Engineer: The target is 2,4-dihydroxyhept-2-ene-1,7-dioic acid aldolase from Alphaproteobacteria, and the binder is an antibody Fv.

Target: MVQSSGTFETEHGAKYLTQLCKHFAHKIEVSHGDGHGECHFPFGHAVLEADGTALTIRLDAPDADQLARTKAVIDDHLARFAFREPERAIQWSA

Starting design: VH: EVQLVQSGAEVKKPGSSVKVSCKASGGIFRLLALSWVRQAPGQGLEWMGGIDLYLDSPNYAQKFQGRVTITADESTSTAYMELSSLRSEDTAVYYCARLPLFSDPDVSGSWGQGTLVTVSS VL: NFMLTQPHSVSESPGKTVTISCTRSSGSIDDYNLYWYQQRPGSAPTTVIYRDKERPSGVPDRFSGSIDSSSNSASLTISGLKTEDEADYYCQSEDNETDIIVFGGGTKLTVL

Modelled complex:
Amino acid sequence: MVQSSGTFETEHGAKYLTQLCKHFAHKIEVSHGDGHGECHFPFGHAVLEADGTALTIRLDAPDADQLARTKAVIDDHLARFAFREPERAIQWSA
Amino acid sequence: EVQLVQSGAEVKKPGSSVKVSCKASGGIFRLLALSWVRQAPGQGLEWMGGIDLYLDSPNYAQKFQGRVTITADESTSTAYMELSSLRSEDTAVYYCARLPLFSDPDVSGSWGQGTLVTVSS
Amino acid sequence: NFMLTQPHSVSESPGKTVTISCTRSSGSIDDYNLYWYQQRPGSAPTTVIYRDKERPSGVPDRFSGSIDSSSNSASLTISGLKTEDEADYYCQSEDNETDIIVFGGGTKLTVL
């Protein structure tokens, strides 16, 4: 079990959290509400928290390869919803 | 950049099926989202469906639900679209495309060359 | 589901400016990406605008995109019109939450 966490600085974190969770709810098990979301991918688990300054993401996965896949999925989708902030990216901790 | 190369033209009889292939290169296949779009002669572009390769999760336009099947084979980096119960109005050019649903920057060729499918008796 | 409505055709003289509209029937146009494609006869479409107003490398700056929230519409503007711009133009958008993709009906641009 390996973990990573990341921060995406934005005033729109609650909006992006809701968009991400609604998008994935058609495909995987998702719960969300009150600035909190959980996405259960076959390859990893993502927990999202939003406030007025940031969207924070915690990931866990069985191994490093599956963690990297979970990161890539989150990175790609957040960039899609945050298309008006293209200069921003998630700052992942090692 | 992602390049998409499709299988060749086909002539089919009404009531049969066609399966068009789309081989992707120049990217990470399992991170792609690929769409199928058709264009009948003299007509506009019509989205048929797509597949999110990270989940092997196809999605279909309501008009084609039940007649179209979209699949992929990661080992060959190839996506497929199969359309069944063909009718003359299915005569069209069929495109595979990486529509920018999940892509952010557009640094790739987004469309295959197209596959003409002719349905005639 | 939603629709994107475009004029069937537009025409203008070389050197002039043309604008092609694309109106979204439901959902706020501000909440979704809007794309424009150019298609010359016998060719696959190519992207001329992505993310509402961005140009891919190689697309001249005389092509520009804009969004008007009050009319829930997008516009493709081509200034300094050239005969090579004669083509069909399609807008495209999506509902990212349901993964539906929709093209507009297309606009034939004639350069006279």

What is the site like?

Analyst: Mostly helices and loops, mixing hydrophobic side chains with charged, largely basic ones. Numbering is sequential along each chain; binder residues carry VH or VL, and the rest are the target's. Every structure and binding effect here is computed rather than measured.

Engineer: VH Tyr54 rests against Phe24, Phe43, Val73 and His77, with a hydrogen bond to His77 and a backbone one to Arg69. Which way does VH Tyr54 to Glu shift affinity?

Analyst: Downward; predicted affinity drops. No reliable pose emerges, but a carboxylate probably suits this largely hydrophobic patch poorly.

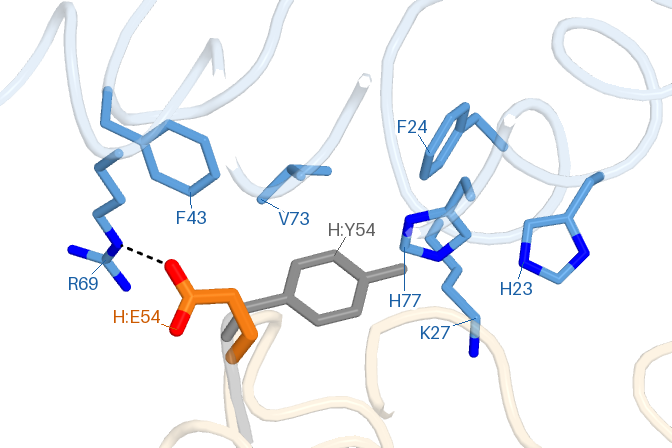
VH Tyr54 to Glu near Phe24, Val73 and His77, with the old side chain gray, the new orange and target residues blue. In every panel, a dashed line is a polar contact in that particular model; the text counts only contacts that most of the models share.

Engineer: VH Arg30 lies against the like-charged Arg69. If VH Arg30 to Trp and VH Tyr54 to Leu were the only differences, would binding stay the same?

Analyst: No, it is predicted to decrease, and the pose is uncertain. Losing the tyrosine ring may be responsible, though neither mutation is isolated.

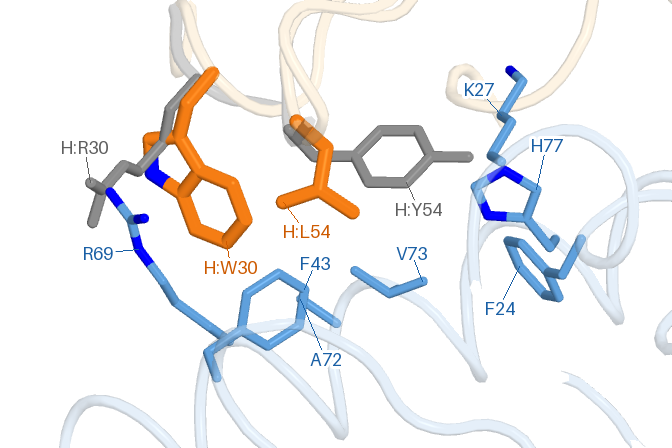
VH Arg30 to Trp and VH Tyr54 to Leu, with target Phe24, Arg69 and His77.

Engineer: VH Leu55 contacts Lys27, Ile28, Pro42 and Phe43, while VL Tyr32 grazes Phe83. Might VH Leu55 to Tyr with VL Tyr32 to Asn bind more poorly?

Analyst: Yes, much poorer binding is expected, with no dependable pose. Tyrosine may be too bulky for the leucine's space, but the VL mutation could contribute.

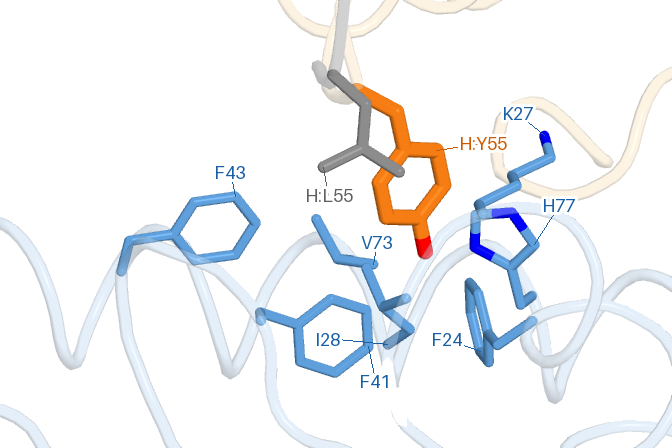
VH Leu55 to Tyr, overlaid on the earlier pose beside target Lys27, Ile28 and Phe43.

Engineer: VL Asn96 touches Phe81 and makes a backbone hydrogen bond with His23. Can I order VL Asn96 to Ile with VH Leu55 to Trp without losing binding?

Analyst: No, predicted binding drops sharply. The pose is unresolved, so crowding by another large ring at VH 55 is only an inference from paired mutations.

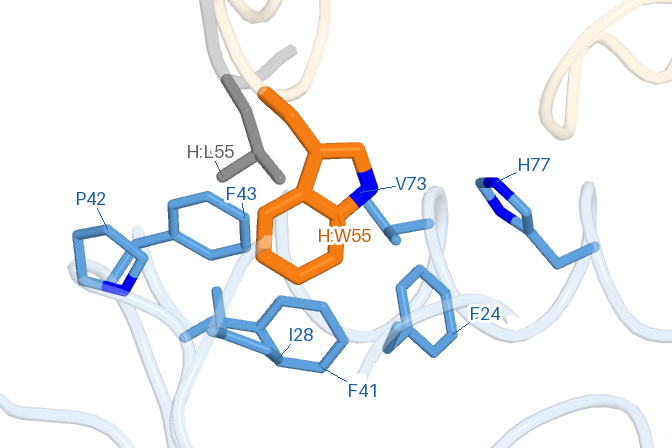
VH Leu55 to Trp, overlaid on the earlier pose beside target Ile28, Pro42 and Phe43.

Engineer: VL Glu97 meets Lys22 and has a backbone hydrogen bond with His26. Where does VL Glu97 to Tyr move affinity?

Analyst: In neither direction; predicted affinity is about unchanged. Tyrosine keeps those contacts and adds Gln19, perhaps offset by lost salt bridges from VL Asp30 to Arg84 and VL Asp31 to Lys15. The start remains the best design so far.

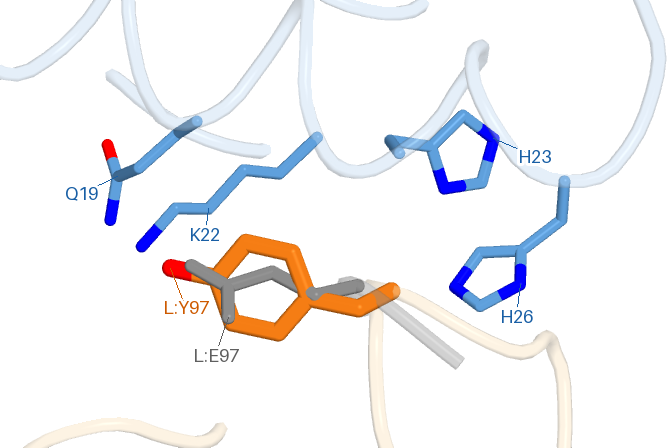
VL Glu97 to Tyr, with target Gln19, Lys22 and His26.

Engineer: VH Pro100 has no steady target contact. With VH Pro100 to Val alone, would binding stay the same?

Analyst: No, it is predicted to increase. Valine settles against Arg80, while VH Phe102 and VH Ser103 gain contact with Asp76, although VL Asp30 loses its salt bridge. Removing proline's constraint may let CDR-H3 fit more closely. This mutation carries forward.

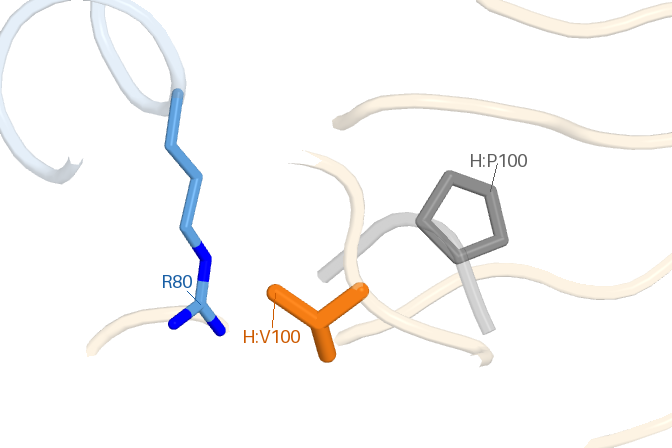
VH Pro100 to Val, with target Arg80.

Engineer: VH Leu99 also lacks a steady contact. Might VH Leu99 to Asp bind more poorly?

Analyst: No, similar binding is expected, so leucine stays. Aspartate forms a salt bridge with Arg80, but VH Val100 loses Arg80 and VH Phe102 loses Asp76 and His77. Gains and losses seem to cancel.

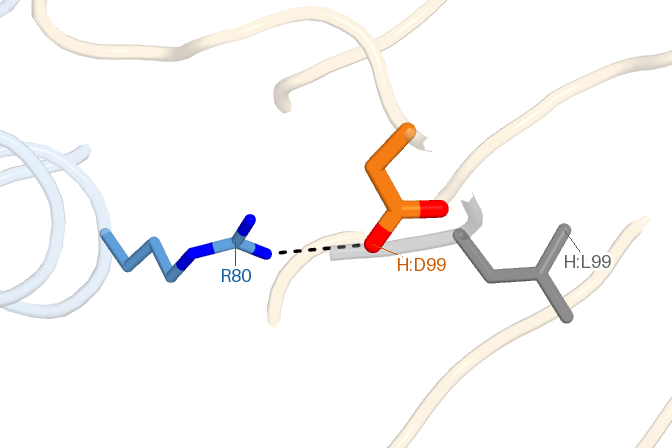
VH Leu99 to Asp beside target Arg80, with the old binder overlaid on the new pose.

Engineer: VH Phe102 lies against Asp76, His77 and Arg80, and VL Asp52 forms a salt bridge with Arg84. Can I safely order VH Phe102 to Leu with VL Asp52 to Phe?

Analyst: Yes, predicted binding holds steady, though neither is adopted at this step. Leucine retains Asp76 and Arg80, and the new phenylalanine meets Phe83 and Arg84, possibly making up for the lost contacts.

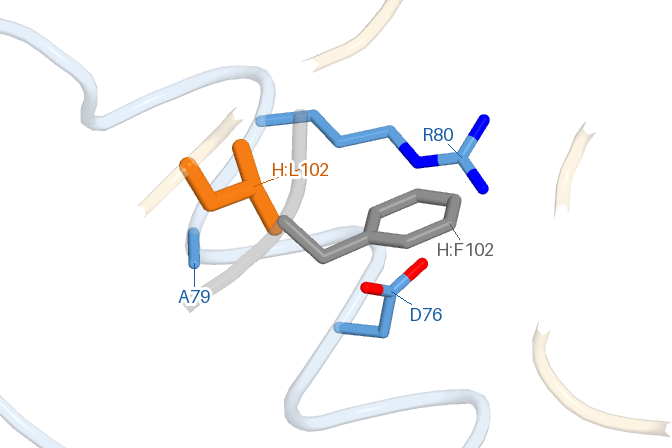
VH Phe102 to Leu beside target Asp76 and Arg80, with the old binder overlaid on the new pose.

Engineer: VH Tyr54 still sits against Phe24, Val73 and His77, and VL Tyr32 brushes Phe83. Which way do VH Tyr54 to Asp and VL Tyr32 to Ile shift affinity?

Analyst: Steeply downward, by prediction. Aspartate keeps only Val73 and the backbone bond to Arg69, neighbouring VH Leu55 loses Ile28 and Pro42, and isoleucine scarcely reaches Phe83 and Arg84. Given the glutamate result, exchanging the ring for an acid is the likelier cause.

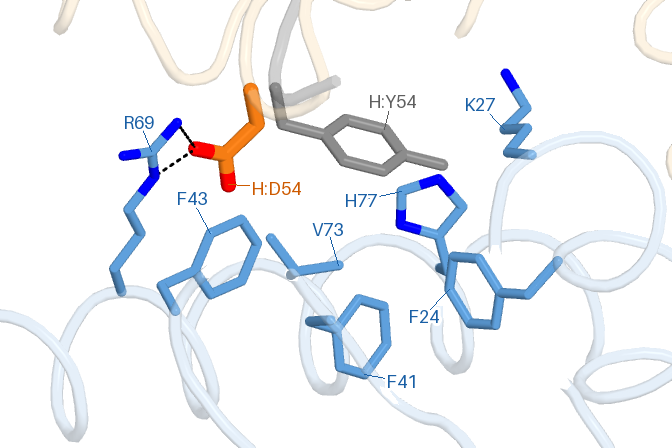
VH Tyr54 to Asp, with target Phe24, Arg69, Val73 and His77.

Engineer: VH Leu55 and VL Tyr32 have their starting contacts in the best design so far. With only VH Leu55 to Asp and VL Tyr32 to Phe, would binding stay the same?

Analyst: No, a large decrease is predicted, without a trustworthy pose. The VL mutation is conservative, so I suspect the charge placed among hydrophobic residues.

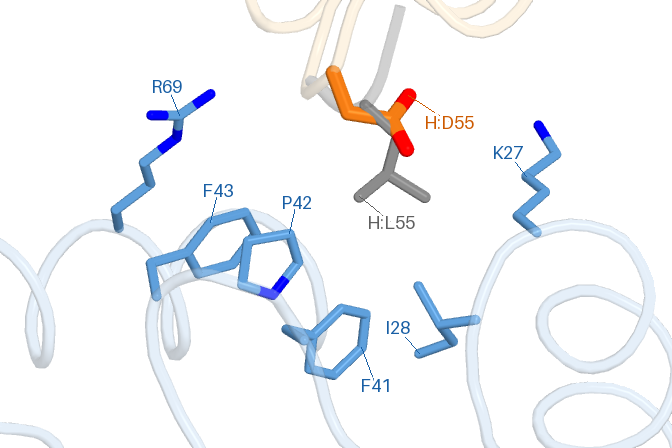
VH Leu55 to Asp, with target Lys27, Ile28, Pro42 and Phe43.

Engineer: VH Ser103 hydrogen-bonds to Asp76, and VL Asn96 contacts His23 and Phe81. Might VH Ser103 to Arg with VL Asn96 to Tyr bind more poorly?

Analyst: No, better binding is expected, and both carry forward. Arginine lies against Ala79 and hydrogen-bonds to Arg88's backbone. Tyrosine keeps the asparagine's contacts and adds Gln19. Longer reach may help at either position, but the credit cannot be divided.

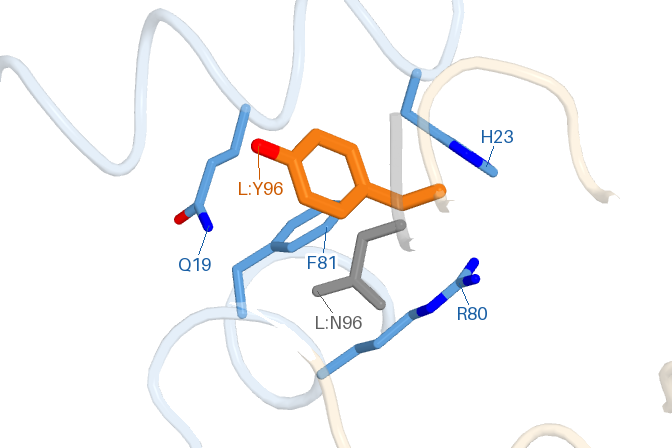
VL Asn96 to Tyr, with target Gln19, His23 and Phe81.

Engineer: VL Asp52 pairs with Arg84, and VL Thr98 skims His26. Can I order VL Asp52 to Phe with VL Thr98 to Glu without worry?

Analyst: Yes, predicted binding improves, and both are kept. Phenylalanine trades the salt bridge for packing against Phe83, while glutamate still only skims His26. Elsewhere, VH Tyr54 shifts its hydrogen bonding to Asp76. Aromatic packing may help, but the earlier pair containing this phenylalanine was neutral, so the cause is unclear.

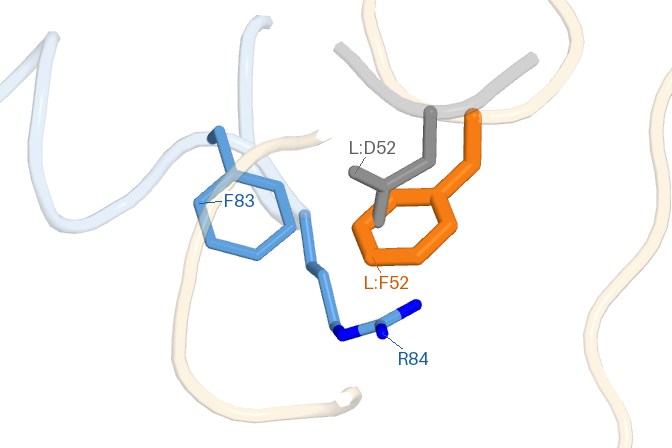
VL Asp52 to Phe, with target Phe83 and Arg84.

Engineer: VH Val100 touches Arg80, and VH Phe102 covers Asp76, His77 and Arg80. Predict the direction for VH Val100 to Gln with VH Phe102 to Lys.

Analyst: Downward; affinity is expected to drop, so neither is kept. Glutamine still meets Arg80, while lysine forms a salt bridge with Asp76 but loses His77 and Arg80. The charge pair may not repay the lost nonpolar packing.

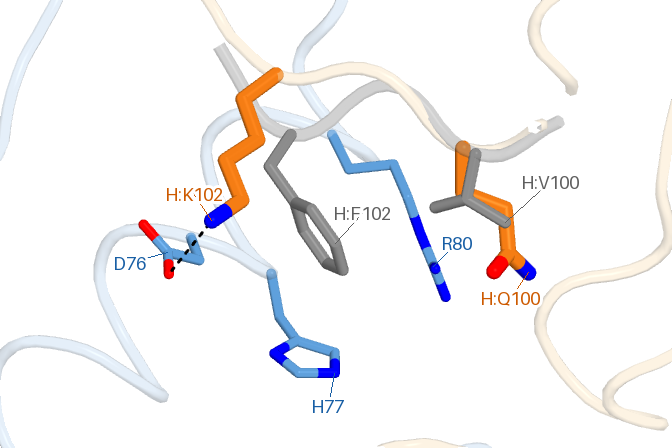
VH Val100 to Gln and VH Phe102 to Lys, with target Asp76, His77 and Arg80.

Engineer: VH Ala33 makes no consistent target contact. If VH Ala33 to Ile were the only difference, would binding stay the same?

Analyst: No, it is predicted to increase, and the mutation is kept. Isoleucine only grazes His77 and Arg80, and some nearby packing is lost, so the contacts do not explain the gain.

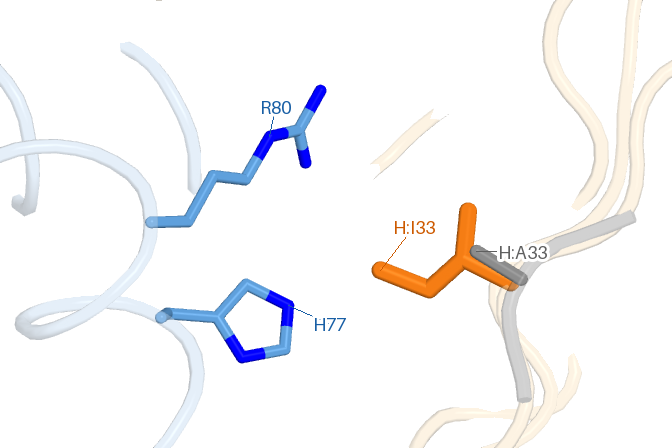
VH Ala33 to Ile, with target His77 and Arg80.

Engineer: VH Leu55 now nestles among Phe24, Lys27, Phe41 and Phe43. Might VH Leu55 to Ile bind more poorly?

Analyst: No, similar binding is expected, so leucine stays. Isoleucine keeps those partners and adds Val73, suggesting that an aliphatic side chain of the same size serves equally well.

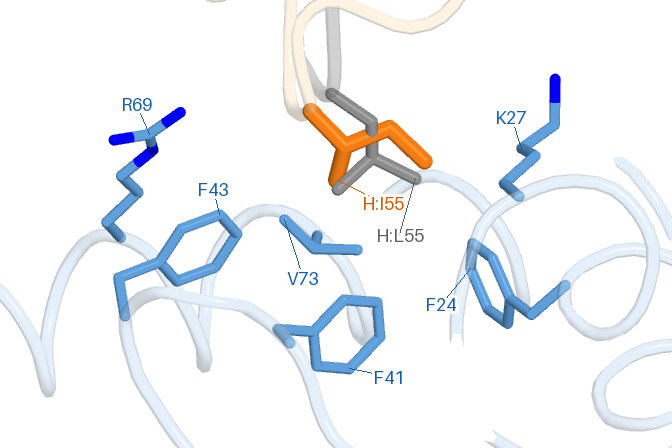
VH Leu55 to Ile, with target Phe24, Phe41, Phe43 and Val73.

Engineer: Which design comes out best overall?

Analyst: The one combining VH Ala33 to Ile, VH Pro100 to Val, VH Ser103 to Arg, VL Asp52 to Phe, VL Asn96 to Tyr and VL Thr98 to Glu. It is predicted to bind far better than the start, with a confidently modelled interface.

Final design: VH: EVQLVQSGAEVKKPGSSVKVSCKASGGIFRLLILSWVRQAPGQGLEWMGGIDLYLDSPNYAQKFQGRVTITADESTSTAYMELSSLRSEDTAVYYCARLVLFRDPDVSGSWGQGTLVTVSS VL: NFMLTQPHSVSESPGKTVTISCTRSSGSIDDYNLYWYQQRPGSAPTTVIYRFKERPSGVPDRFSGSIDSSSNSASLTISGLKTEDEADYYCQSEDYEEDIIVFGGGTKLTVL

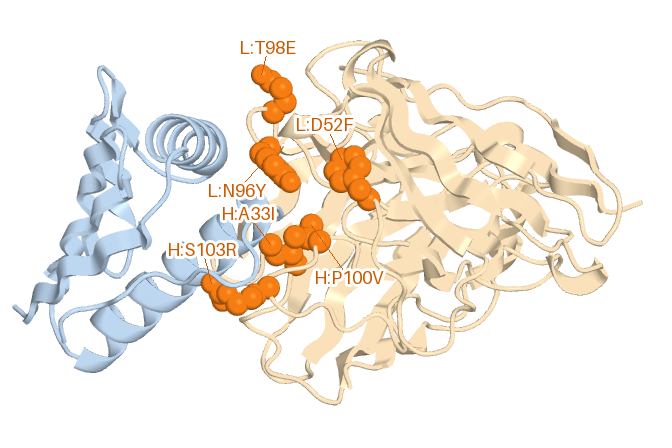
The final complex, with the target pale blue, the binder pale orange and side chains that differ from the start as orange spheres.

Engineer: So what does this target want from a binder?

Analyst: The predictions favor tyrosine at VH 54, against Val73 and His77, and leucine or isoleucine at VH 55, among the target's phenylalanines. Around Asp76 and Arg80 they favor nonpolar side chains: valine at VH 100, phenylalanine or possibly leucine at VH 102, and isoleucine at VH 33. VH Arg103, VL Tyr96, VL Phe52 and VL Glu98 are supported only as members of pairs. Acidic VL Asp30, VL Asp31, VL Glu94 and VL Asp99 complement Arg84, Lys15, Arg80 and Lys27, respectively.

The predictions argue against acids at VH 54 and, from paired mutations, against large rings or aspartate at VH 55. They show no benefit from giving up CDR-H3 packing for a salt bridge.